# Tuning a nanobody against a Streptomyces SUKH-4 family immunity protein

Our target was a SUKH-4 family immunity protein from Streptomyces, or possibly one domain of it: MDSASGRNLIRFGIFGLGSSMYFDEASREVLYGRNPQDVELVNTSLSAFTQCVVRLGEIFPFYDEEADVDEWEAGAQGVEDVIREVDLDAYREGAYWYEFRWDVSMGDFRE

We started from this nanobody: QVQLVESGGGSVQAGGSLRLSCAASGRTSSIKKMAWFRQAPGKERENVAVINTKAGKTYYAESVKGRFTISRDNAKNTVYLQMNSLKPEDTAVYYCAADTGVGGGFSRPETYDYWGQGTQVTVSS

Folding the sequences together gives this model.
């Protein structure tokens, strides 16, 4: 249990170079970041996080290998639509899914 | 293996314009996105604008939307920041950054592998 930010954060996933997924016991939010003092919102609840992951898995791959830039943007919009439908409050500048959508629009999430 | 050199900074009156340049050299074909950040005295470094080097997709911080434009010259491996309608609040050291990785977002400085040394922009009222 990580409480360095004054919050009771439970780390439940490790990503890339030192990034982790956290669960805040008090707020019930899912967070992402390099350490408990420097986290950003992923979802407003674990249930919403799970639904986002499941729903995105249903539309993955977001585009095929032959996709052009317009298809990359369509895939990214599909991601945004899922997140906004499932957990509107989680989709905002500075939050995890907002920047994920931008990454999808760059064509790096092919089959 | 990427070097970034900023230029074009200086002093200007409020309402004026400046154009910053960031020349990339070295293994430039590996660059996925380039960005401008800025840091004012006593503040944390913040993202200003980002451009995807493949699709040309751009992002702007809310504080600069409609006033700043990021663009890229593919032939010269150079990224520009056209800054119009400058305000005293825009005074900062401006940094060019480049990322060769996949994913990780764009707004946090930690996602960028390469940085220039910065160029001072001063906007006087």
């Amino acid at each position: 249990m990580d409480s360095a930010s004054g919050r009771n954060l439970i780390r439940f996933g490790i990503f890339g170079l030192g990034s982790s997924m956290y669960f805040d016991e008090a707020s019930r939010e899912v967070l992402y970041g390099r350490n408990p003092q420097d986290v950003e919102l992923v979802n407003t609840s674990l249930s919403a996080f799970t639904q986002c992951v499941v729903r995105l898995g249903e539309i993955f791959p977001f585009y095929d290998e032959e996709a052009d830039v317009d298809e990359w943007e369509a895939g990214a919009q599909g991601v945004e639509d899922v997140i906004r439908e499932v957990d509107l409050d989680a989709y905002r500048e500075g939050a995890y899914w907002y920047e994920f959508r931008w990454d999808v629009s760059m064509g790096d999430f092919r089959e | 293996q990427v070097q970034l050199v900023e230029s074009g900074g200086g002093s200007v009156q409020a309402g004026g314009s400046l154009r910053l340049s960031c020349a990339a050299s070295g293994r430039t074909s590996s660059i996925k996105k380039m960005a401008w950040f800025r840091q004012a005295p006593g503040k944390e470094r913040e993202n200003v604008a980002v451009i995807n080097t493949k699709a040309g997709k751009t992002y702007y911080a809310e504080s600069v939307k409609g006033r700043f434009t990021i663009s890229r010259d593919n032939a010269k491996n150079t990224v520009y920041l056209q800054m119009n309608s400058l305000k005293p609040e825009d005074t900062a050291v401006y940094y060019c950054a480049a990322d060769t990785g996949v994913g990780g977002g764009f707004s946090r400085p930690e996602t960028y592998d390469y940085w220039g040394q910065g160029t001072q922009v001063t906007v006087s009222s």

The site combined a helical surface, including the target's Glu99, Trp102, Asp103 and Met106, with nearby strands and loops bearing Leu17, Arg34, Glu40 and Asp108. The nanobody approached mainly through CDR2 and CDR3; its residues are numbered sequentially, not by an antibody scheme. Every structure and effect you will meet came from comparing computed models, and none was measured.

## 1. Arg108Asn/Glu110Gln

We begin in CDR3, where Arg108 formed salt bridges with the target's Asp38 and Glu40, and Glu110 rested against its Arg34. Placed in the starting design, these mutations shifted predicted binding unfavorably. The mutant had no reliable pose, but losing a positive charge beside acidic residues was a plausible cost.

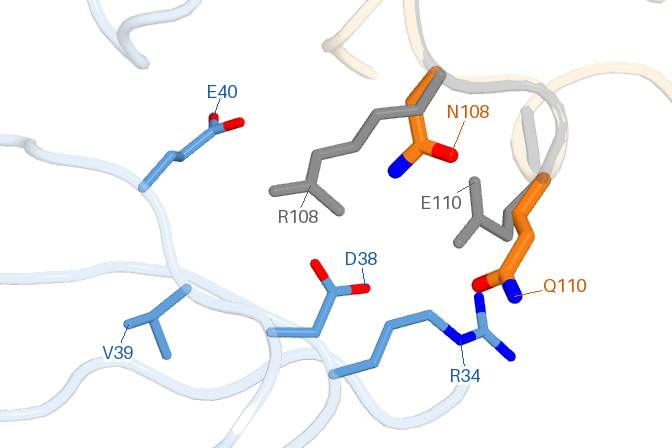
Arg108Asn/Glu110Gln laid onto the earlier pose near target Arg34, Asp38 and Glu40, with old side chains gray, new ones orange and target residues blue. These views use one predicted model apiece and draw its polar contacts as dashes; the description keeps to bonds found in a majority of the models.

## 2. Gly105Asn

In the same loop, the backbone of Gly105 hydrogen-bonded to the target's Asp103. Against the starting design, the prediction for asparagine came back worse. Its placement was uncertain; perhaps the loop needed a bend that glycine adopts more easily.

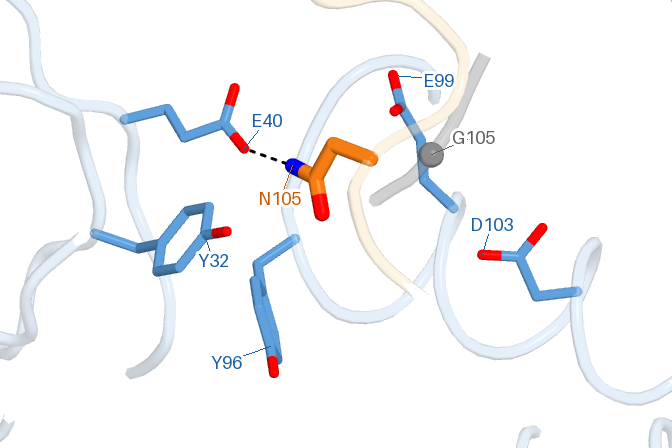
Gly105Asn with target Tyr96, Glu99 and Asp103.

## 3. Gly103Asn/Phe106His

The binder's Gly103 only grazed the target's Asp103, while Phe106 lay against target Tyr98, Glu99 and Trp102, its backbone bonded to Glu99. These mutations undermined the modelled interaction. No trustworthy pose emerged, though polar histidine may have suited that aromatic patch poorly.

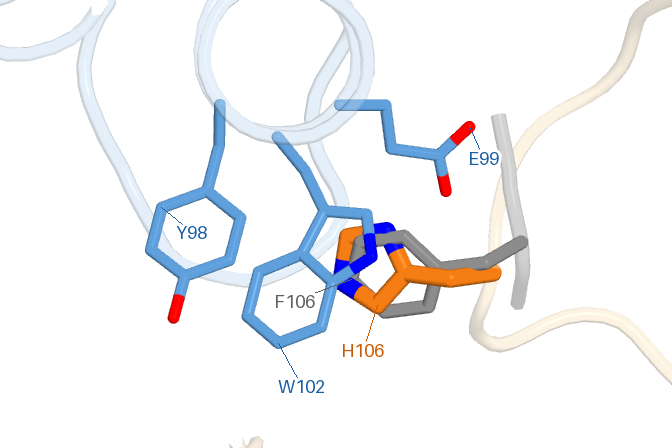
Phe106His with target Tyr98, Glu99 and Trp102.

## 4. Val102Ile/Arg108Thr

Here we enlarged the binder's Val102, which touched target Asp108, and replaced the arginine paired with target Asp38 and Glu40. We'd expect weaker binding than the starting design's. The pose was unresolved, but short, neutral threonine could not have kept those salt bridges.

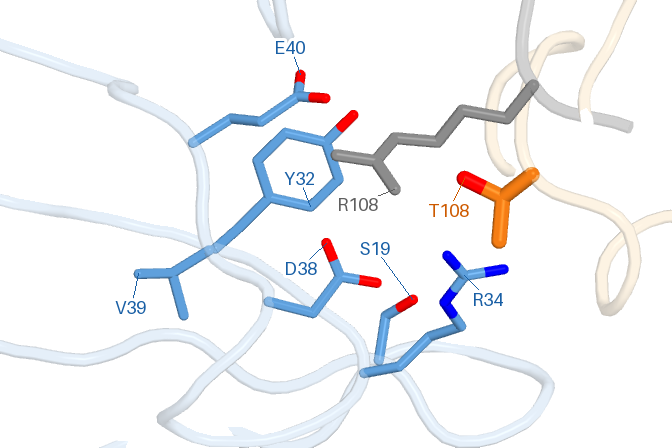
Arg108Thr with target Arg34, Asp38 and Glu40.

## 5. Thr58Tyr/Arg108Met

Thr58, in CDR2, just brushed the target's Trp102, and Arg108 still faced the acidic pair. This mutant was predicted to underperform the starting design, and it could not be placed with confidence. Methionine offered length without charge, although the tyrosine may also have hurt.

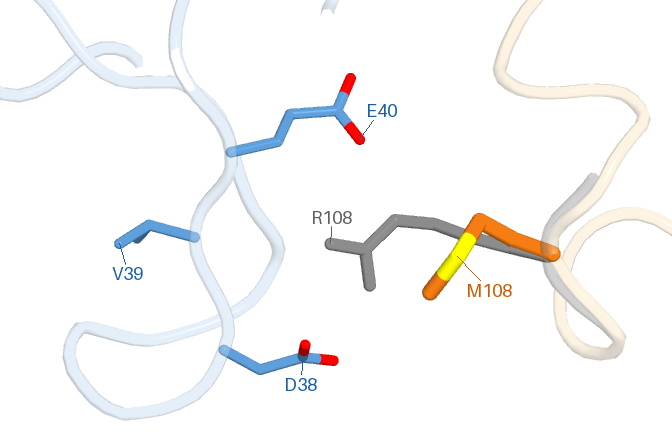
Arg108Met laid onto the earlier pose near target Asp38 and Glu40.

## 6. Phe106Met

Next we changed only the phenylalanine that sat against the target's Tyr98, Glu99 and Trp102. Methionine moved computed binding in an unfavorable direction, leaving the pose in doubt. Being nonpolar was apparently not enough, and a long, flexible chain may have anchored the loop poorly.

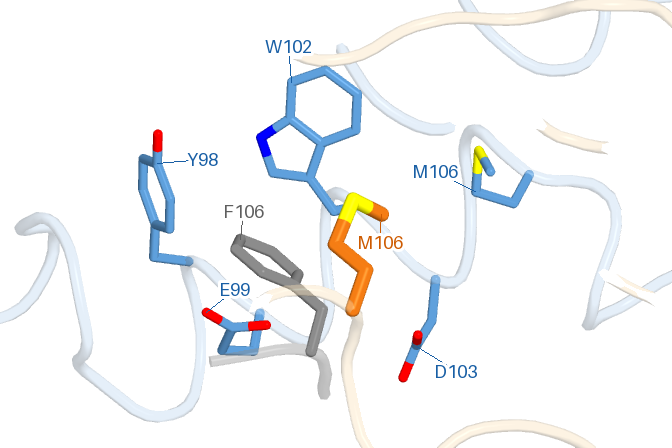
Phe106Met with target Tyr98, Glu99 and Trp102.

## 7. Gly103Lys/Phe106Val

Now take the binder's Gly103, at the edge of target Asp103, together with that same ring beside target Tyr98 and Trp102. Compared with the starting design, the prediction was far better, and this mutant became the best design so far.

The pose shifted. Lys103 reached the target's Leu17, while Val106 nestled against target Trp102 and Met106, its backbone bonding to Glu99 and Asp103. The binder's Lys33 gained a salt bridge to target Asp108, and Asn52 a hydrogen bond to the backbone of target Met106. Compact, branched valine may have let the loop seat better, but this comparison could not divide the credit.

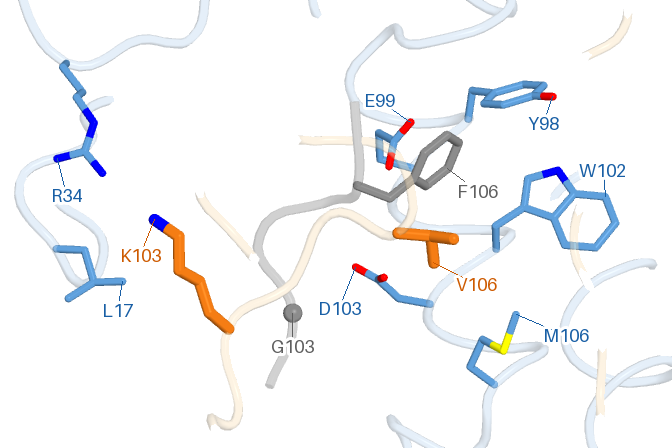
Gly103Lys/Phe106Val with target Leu17, Trp102 and Met106.

## 8. Tyr59Lys/Arg108Gln

In the new pose, CDR2's Tyr59 lay against target Tyr98 and Trp102, hydrogen-bonding to the former. Arg108 paired with target Glu40, bonded to the Gly94 backbone and leaned on Glu99. These mutations severely undermined the predicted interaction. With no dependable pose, we could only suspect the loss of both aromatic packing and a salt bridge.

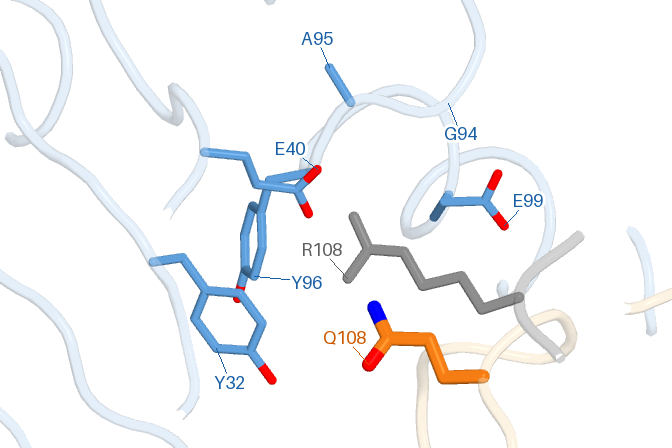
Arg108Gln with target Glu40, Gly94 and Glu99.

## 9. Thr58Ser/Arg108Leu

The binder's Thr58 skimmed target Trp102 and Met106, while Arg108 held target Glu40. For this mutant, we'd expect much weaker binding than for the best design so far. Its position was unsettled, but leucine seemed the likelier culprit, since it offered an acidic neighborhood neither charge nor side-chain hydrogen bonds.

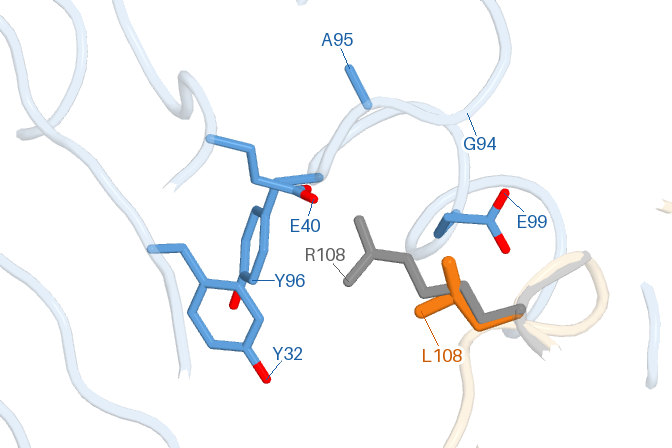
Arg108Leu laid onto the earlier pose near target Glu40 and Glu99.

## 10. Asn52Trp/Arg108Asn

These mutations replaced CDR2's hydrogen bond donor to the target's Met106 backbone, along with the arginine at target Glu40. The mutant was predicted to fall far short of the best design so far, and no convincing pose was found. Tryptophan may have crowded the interface, while asparagine lacked arginine's reach and charge.

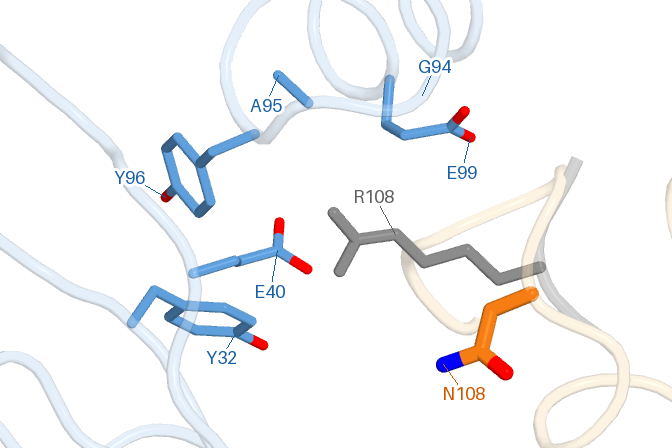
Arg108Asn laid onto the earlier pose near target Glu40, Gly94 and Glu99.

## 11. Asp99Gln/Glu110Tyr

Neither Asp99 nor Glu110 of CDR3 was in steady contact with the target at this point. Placed in the best design so far, these mutations shifted predicted binding favorably, and we carried both forward.

Gln99 still made no lasting contact, but Tyr110 settled against target Leu17 and Arg34. A ring can cover both a leucine and the flat end of an arginine, which may have outweighed the hydrogen bonds lost from the binder's Tyr59 and Arg108. Shedding negative charge near an acidic target could also have helped.

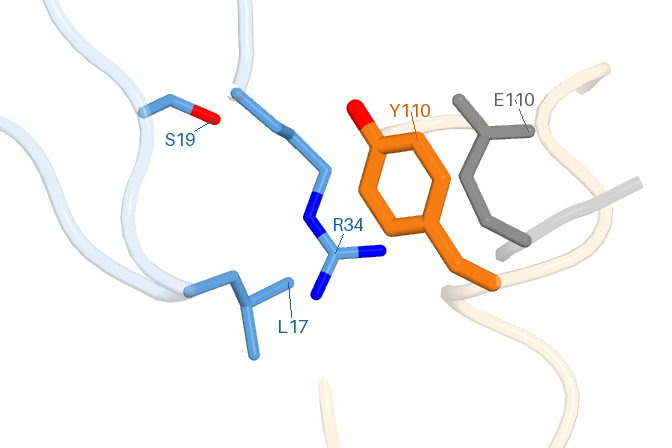
Glu110Tyr with target Leu17, Ser19 and Arg34.

## 12. Tyr59Val/Tyr110Glu

Here we replaced the binder's Tyr59, against target Tyr98 and Trp102, and Tyr110, against target Leu17 and Arg34. Relative to the best design so far, the computed result was worse.

Val59 touched target Trp102 and Met106 but not Tyr98, and Glu110 scarcely reached Arg34. The binder's Val106 and Ser107 also lost their backbone bonds to target Glu99, so removing the rings may have loosened the loop's seating.

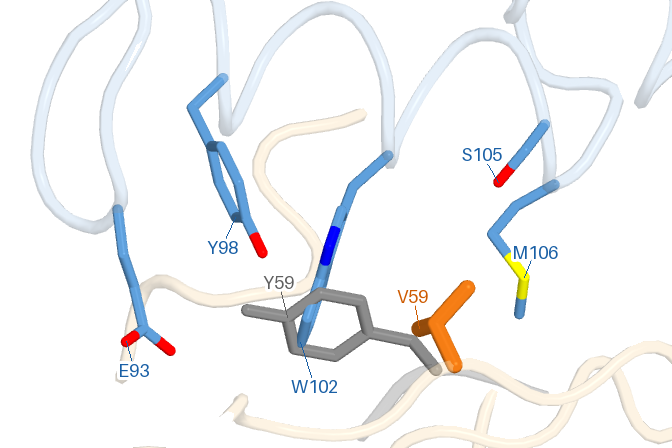
Tyr59Val with target Tyr98, Trp102 and Met106.

## 13. Tyr110Glu/Thr111Ile

This mutant also took the tyrosine off target Leu17 and Arg34, while changing the neighboring Thr111, which lightly touched Leu17. The modelled interaction was weakened.

Neither new residue held a steady contact, and gains elsewhere, including a salt bridge from Lys33 to target Asp103, did not compensate. Both returns to glutamate pointed toward the ring's value, although neither tested it alone.

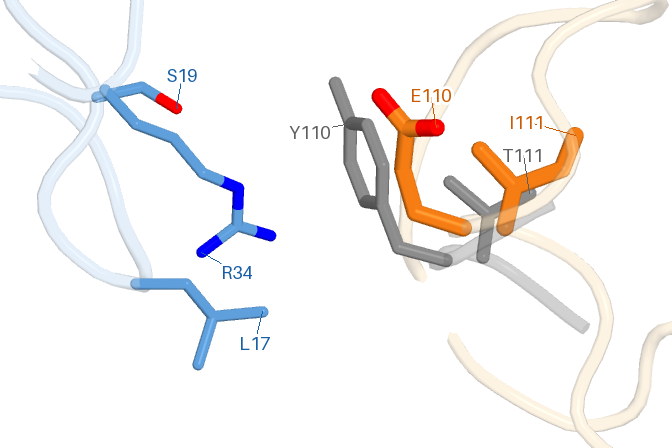
Tyr110Glu/Thr111Ile with target Leu17 and Arg34.

## 14. Val106His/Ser107Arg

The binder's Val106 sat against target Trp102 and Met106, and Ser107 hydrogen-bonded to target Glu99 through both backbone and side chain. We'd expect this mutant to bind far more weakly than the best design so far.

Yet His106 bonded to target Asp103, and Arg107 formed salt bridges with target Glu93 and Glu99. Those attractive contacts apparently could not replace the hydrogen bonds to Glu99 and the packing on Met106 that the smaller residues had supplied.

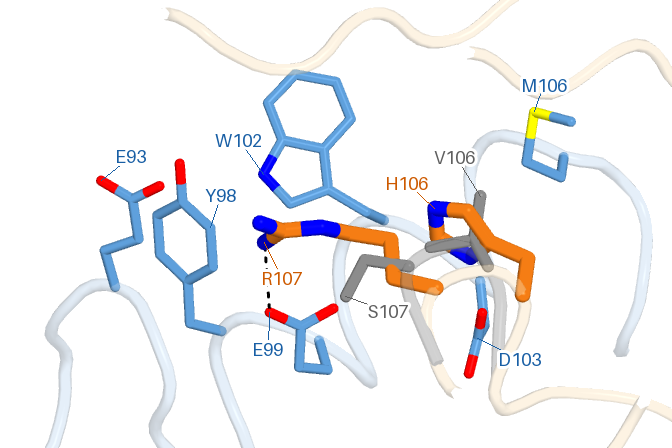
Val106His/Ser107Arg with target Glu93, Glu99, Trp102 and Asp103.

## 15. Tyr59Pro/Ser107Leu

Now we changed the tyrosine beside target Tyr98 and Trp102, plus the serine holding target Glu99. The mutant was predicted to underperform the best design so far by a wide margin.

Pro59 kept only the Trp102 contact. Leu107 lay against target Tyr98, Glu99 and Trp102 without serine's hydrogen bonds, and the binder's Ala55 left target Trp72. The lost polar anchor probably mattered, and proline may have distorted CDR2.

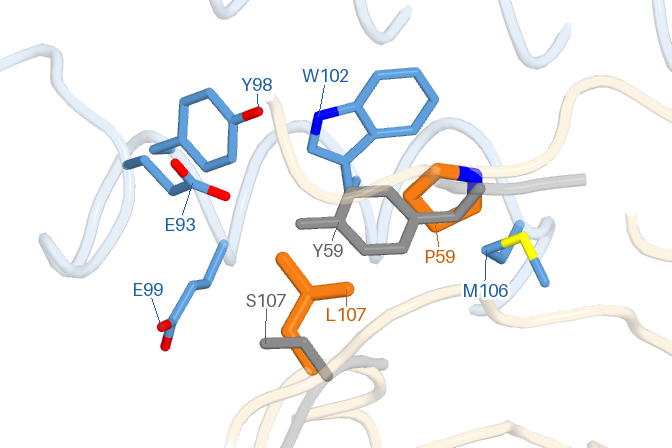
Tyr59Pro/Ser107Leu with target Tyr98, Glu99 and Trp102.

## 16. Lys103Gly

By now, the binder's Lys103 formed a salt bridge with target Glu111. Restoring glycine shifted computed binding favorably, giving us a new best design so far.

The Gly103 backbone bonded to target Asp108, and Tyr59 regained its hydrogen bond to target Tyr98, though Val106 lost its bond to target Asp103. A close backbone approach seemed worth more than the salt bridge. This also suggested that valine had driven the gain from Gly103Lys/Phe106Val.

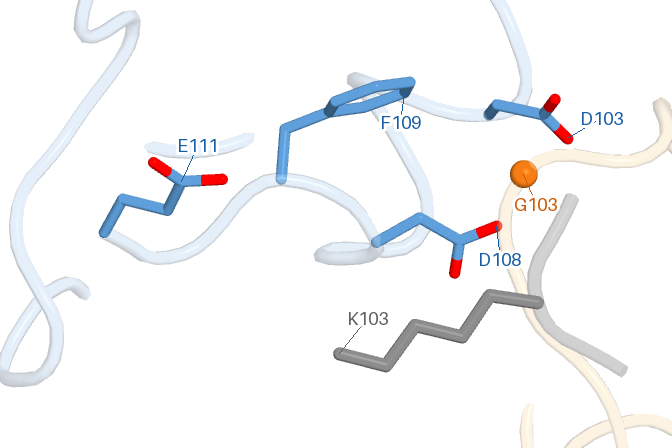
Lys103Gly with target Asp103, Asp108 and Glu111.

## 17. Asn52Ala

Back in CDR2, Asn52 hydrogen-bonded to the backbone of target Met106. Set against the best design so far, alanine gave a worse prediction.

It still touched that methionine but could not make the bond, and the framework's Glu62 lost its backbone bond to target Glu93. As the only mutation, it argued that the asparagine amide helped hold CDR2 in place.

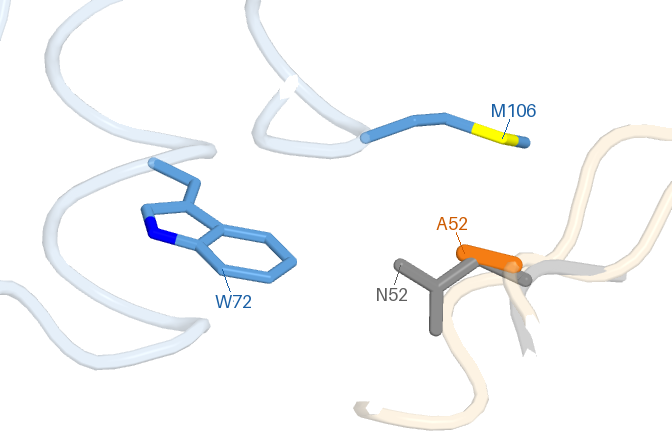
Asn52Ala with target Trp72 and Met106.

## 18. Gly104Ser/Gly105Lys

The binder's Gly104 made only glancing contact with target Asp103, while Gly105 bonded to it through the backbone. These mutations greatly undermined the predicted interaction and left no credible pose. As with Gly105Asn, side chains may have obstructed a tight turn, even though lysine's charge suited the surroundings.

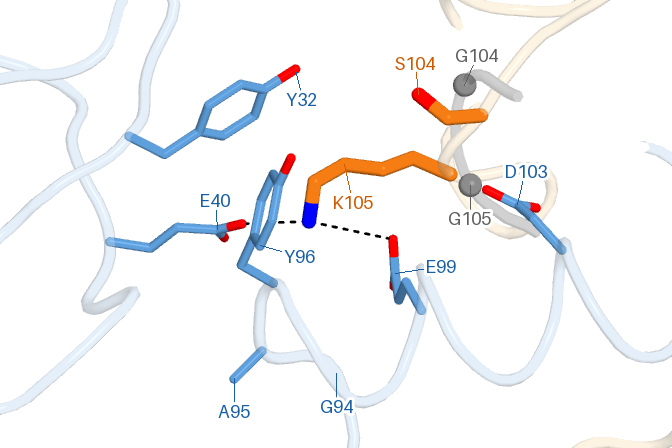
Gly104Ser/Gly105Lys with target Tyr96, Glu99 and Asp103.

## What this target wants

The best design overall came from mutant 16 and carried Asp99Gln/Phe106Val/Glu110Tyr. It had a confidently modelled interface and was predicted to bind far better than the start: QVQLVESGGGSVQAGGSLRLSCAASGRTSSIKKMAWFRQAPGKERENVAVINTKAGKTYYAESVKGRFTISRDNAKNTVYLQMNSLKPEDTAVYYCAAQTGVGGGVSRPYTYDYWGQGTQVTVSS

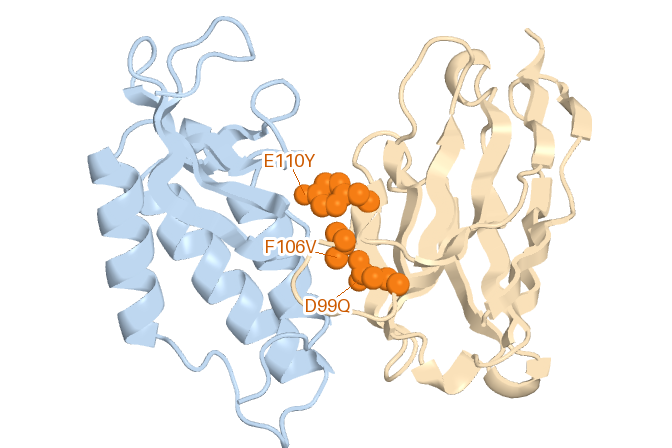
The final complex, with the target pale blue, the binder pale orange and side chains that differ from the start as orange spheres.

The predictions favor a CDR3 that brings its backbone close to the target's acids. That means glycines at binder positions 103 to 105, near target Asp108 and Asp103, then a compact valine at 106 against target Trp102 and Met106, and serine at 107 to hold target Glu99. They also favor Arg108 reaching target Glu40 and Tyr110 covering target Leu17 and Arg34, although neither position was changed alone. The binder's Gln99 may simply have been a passenger.

In CDR2, the models favor a small hydrogen-bonding amide at 52 and, less certainly, tyrosine at 59 against target Tyr98 and Trp102. The binder's Lys33 and Lys57 paired with target Asp108 and Glu73, but were never varied.

The predictions argue against removing the charge at binder position 108, putting methionine or histidine at 106, or adding bulk at 105 or 107. Acidic as this target is, an extra salt bridge was no guarantee of better predicted binding, and a close fit of the loop appeared to matter more.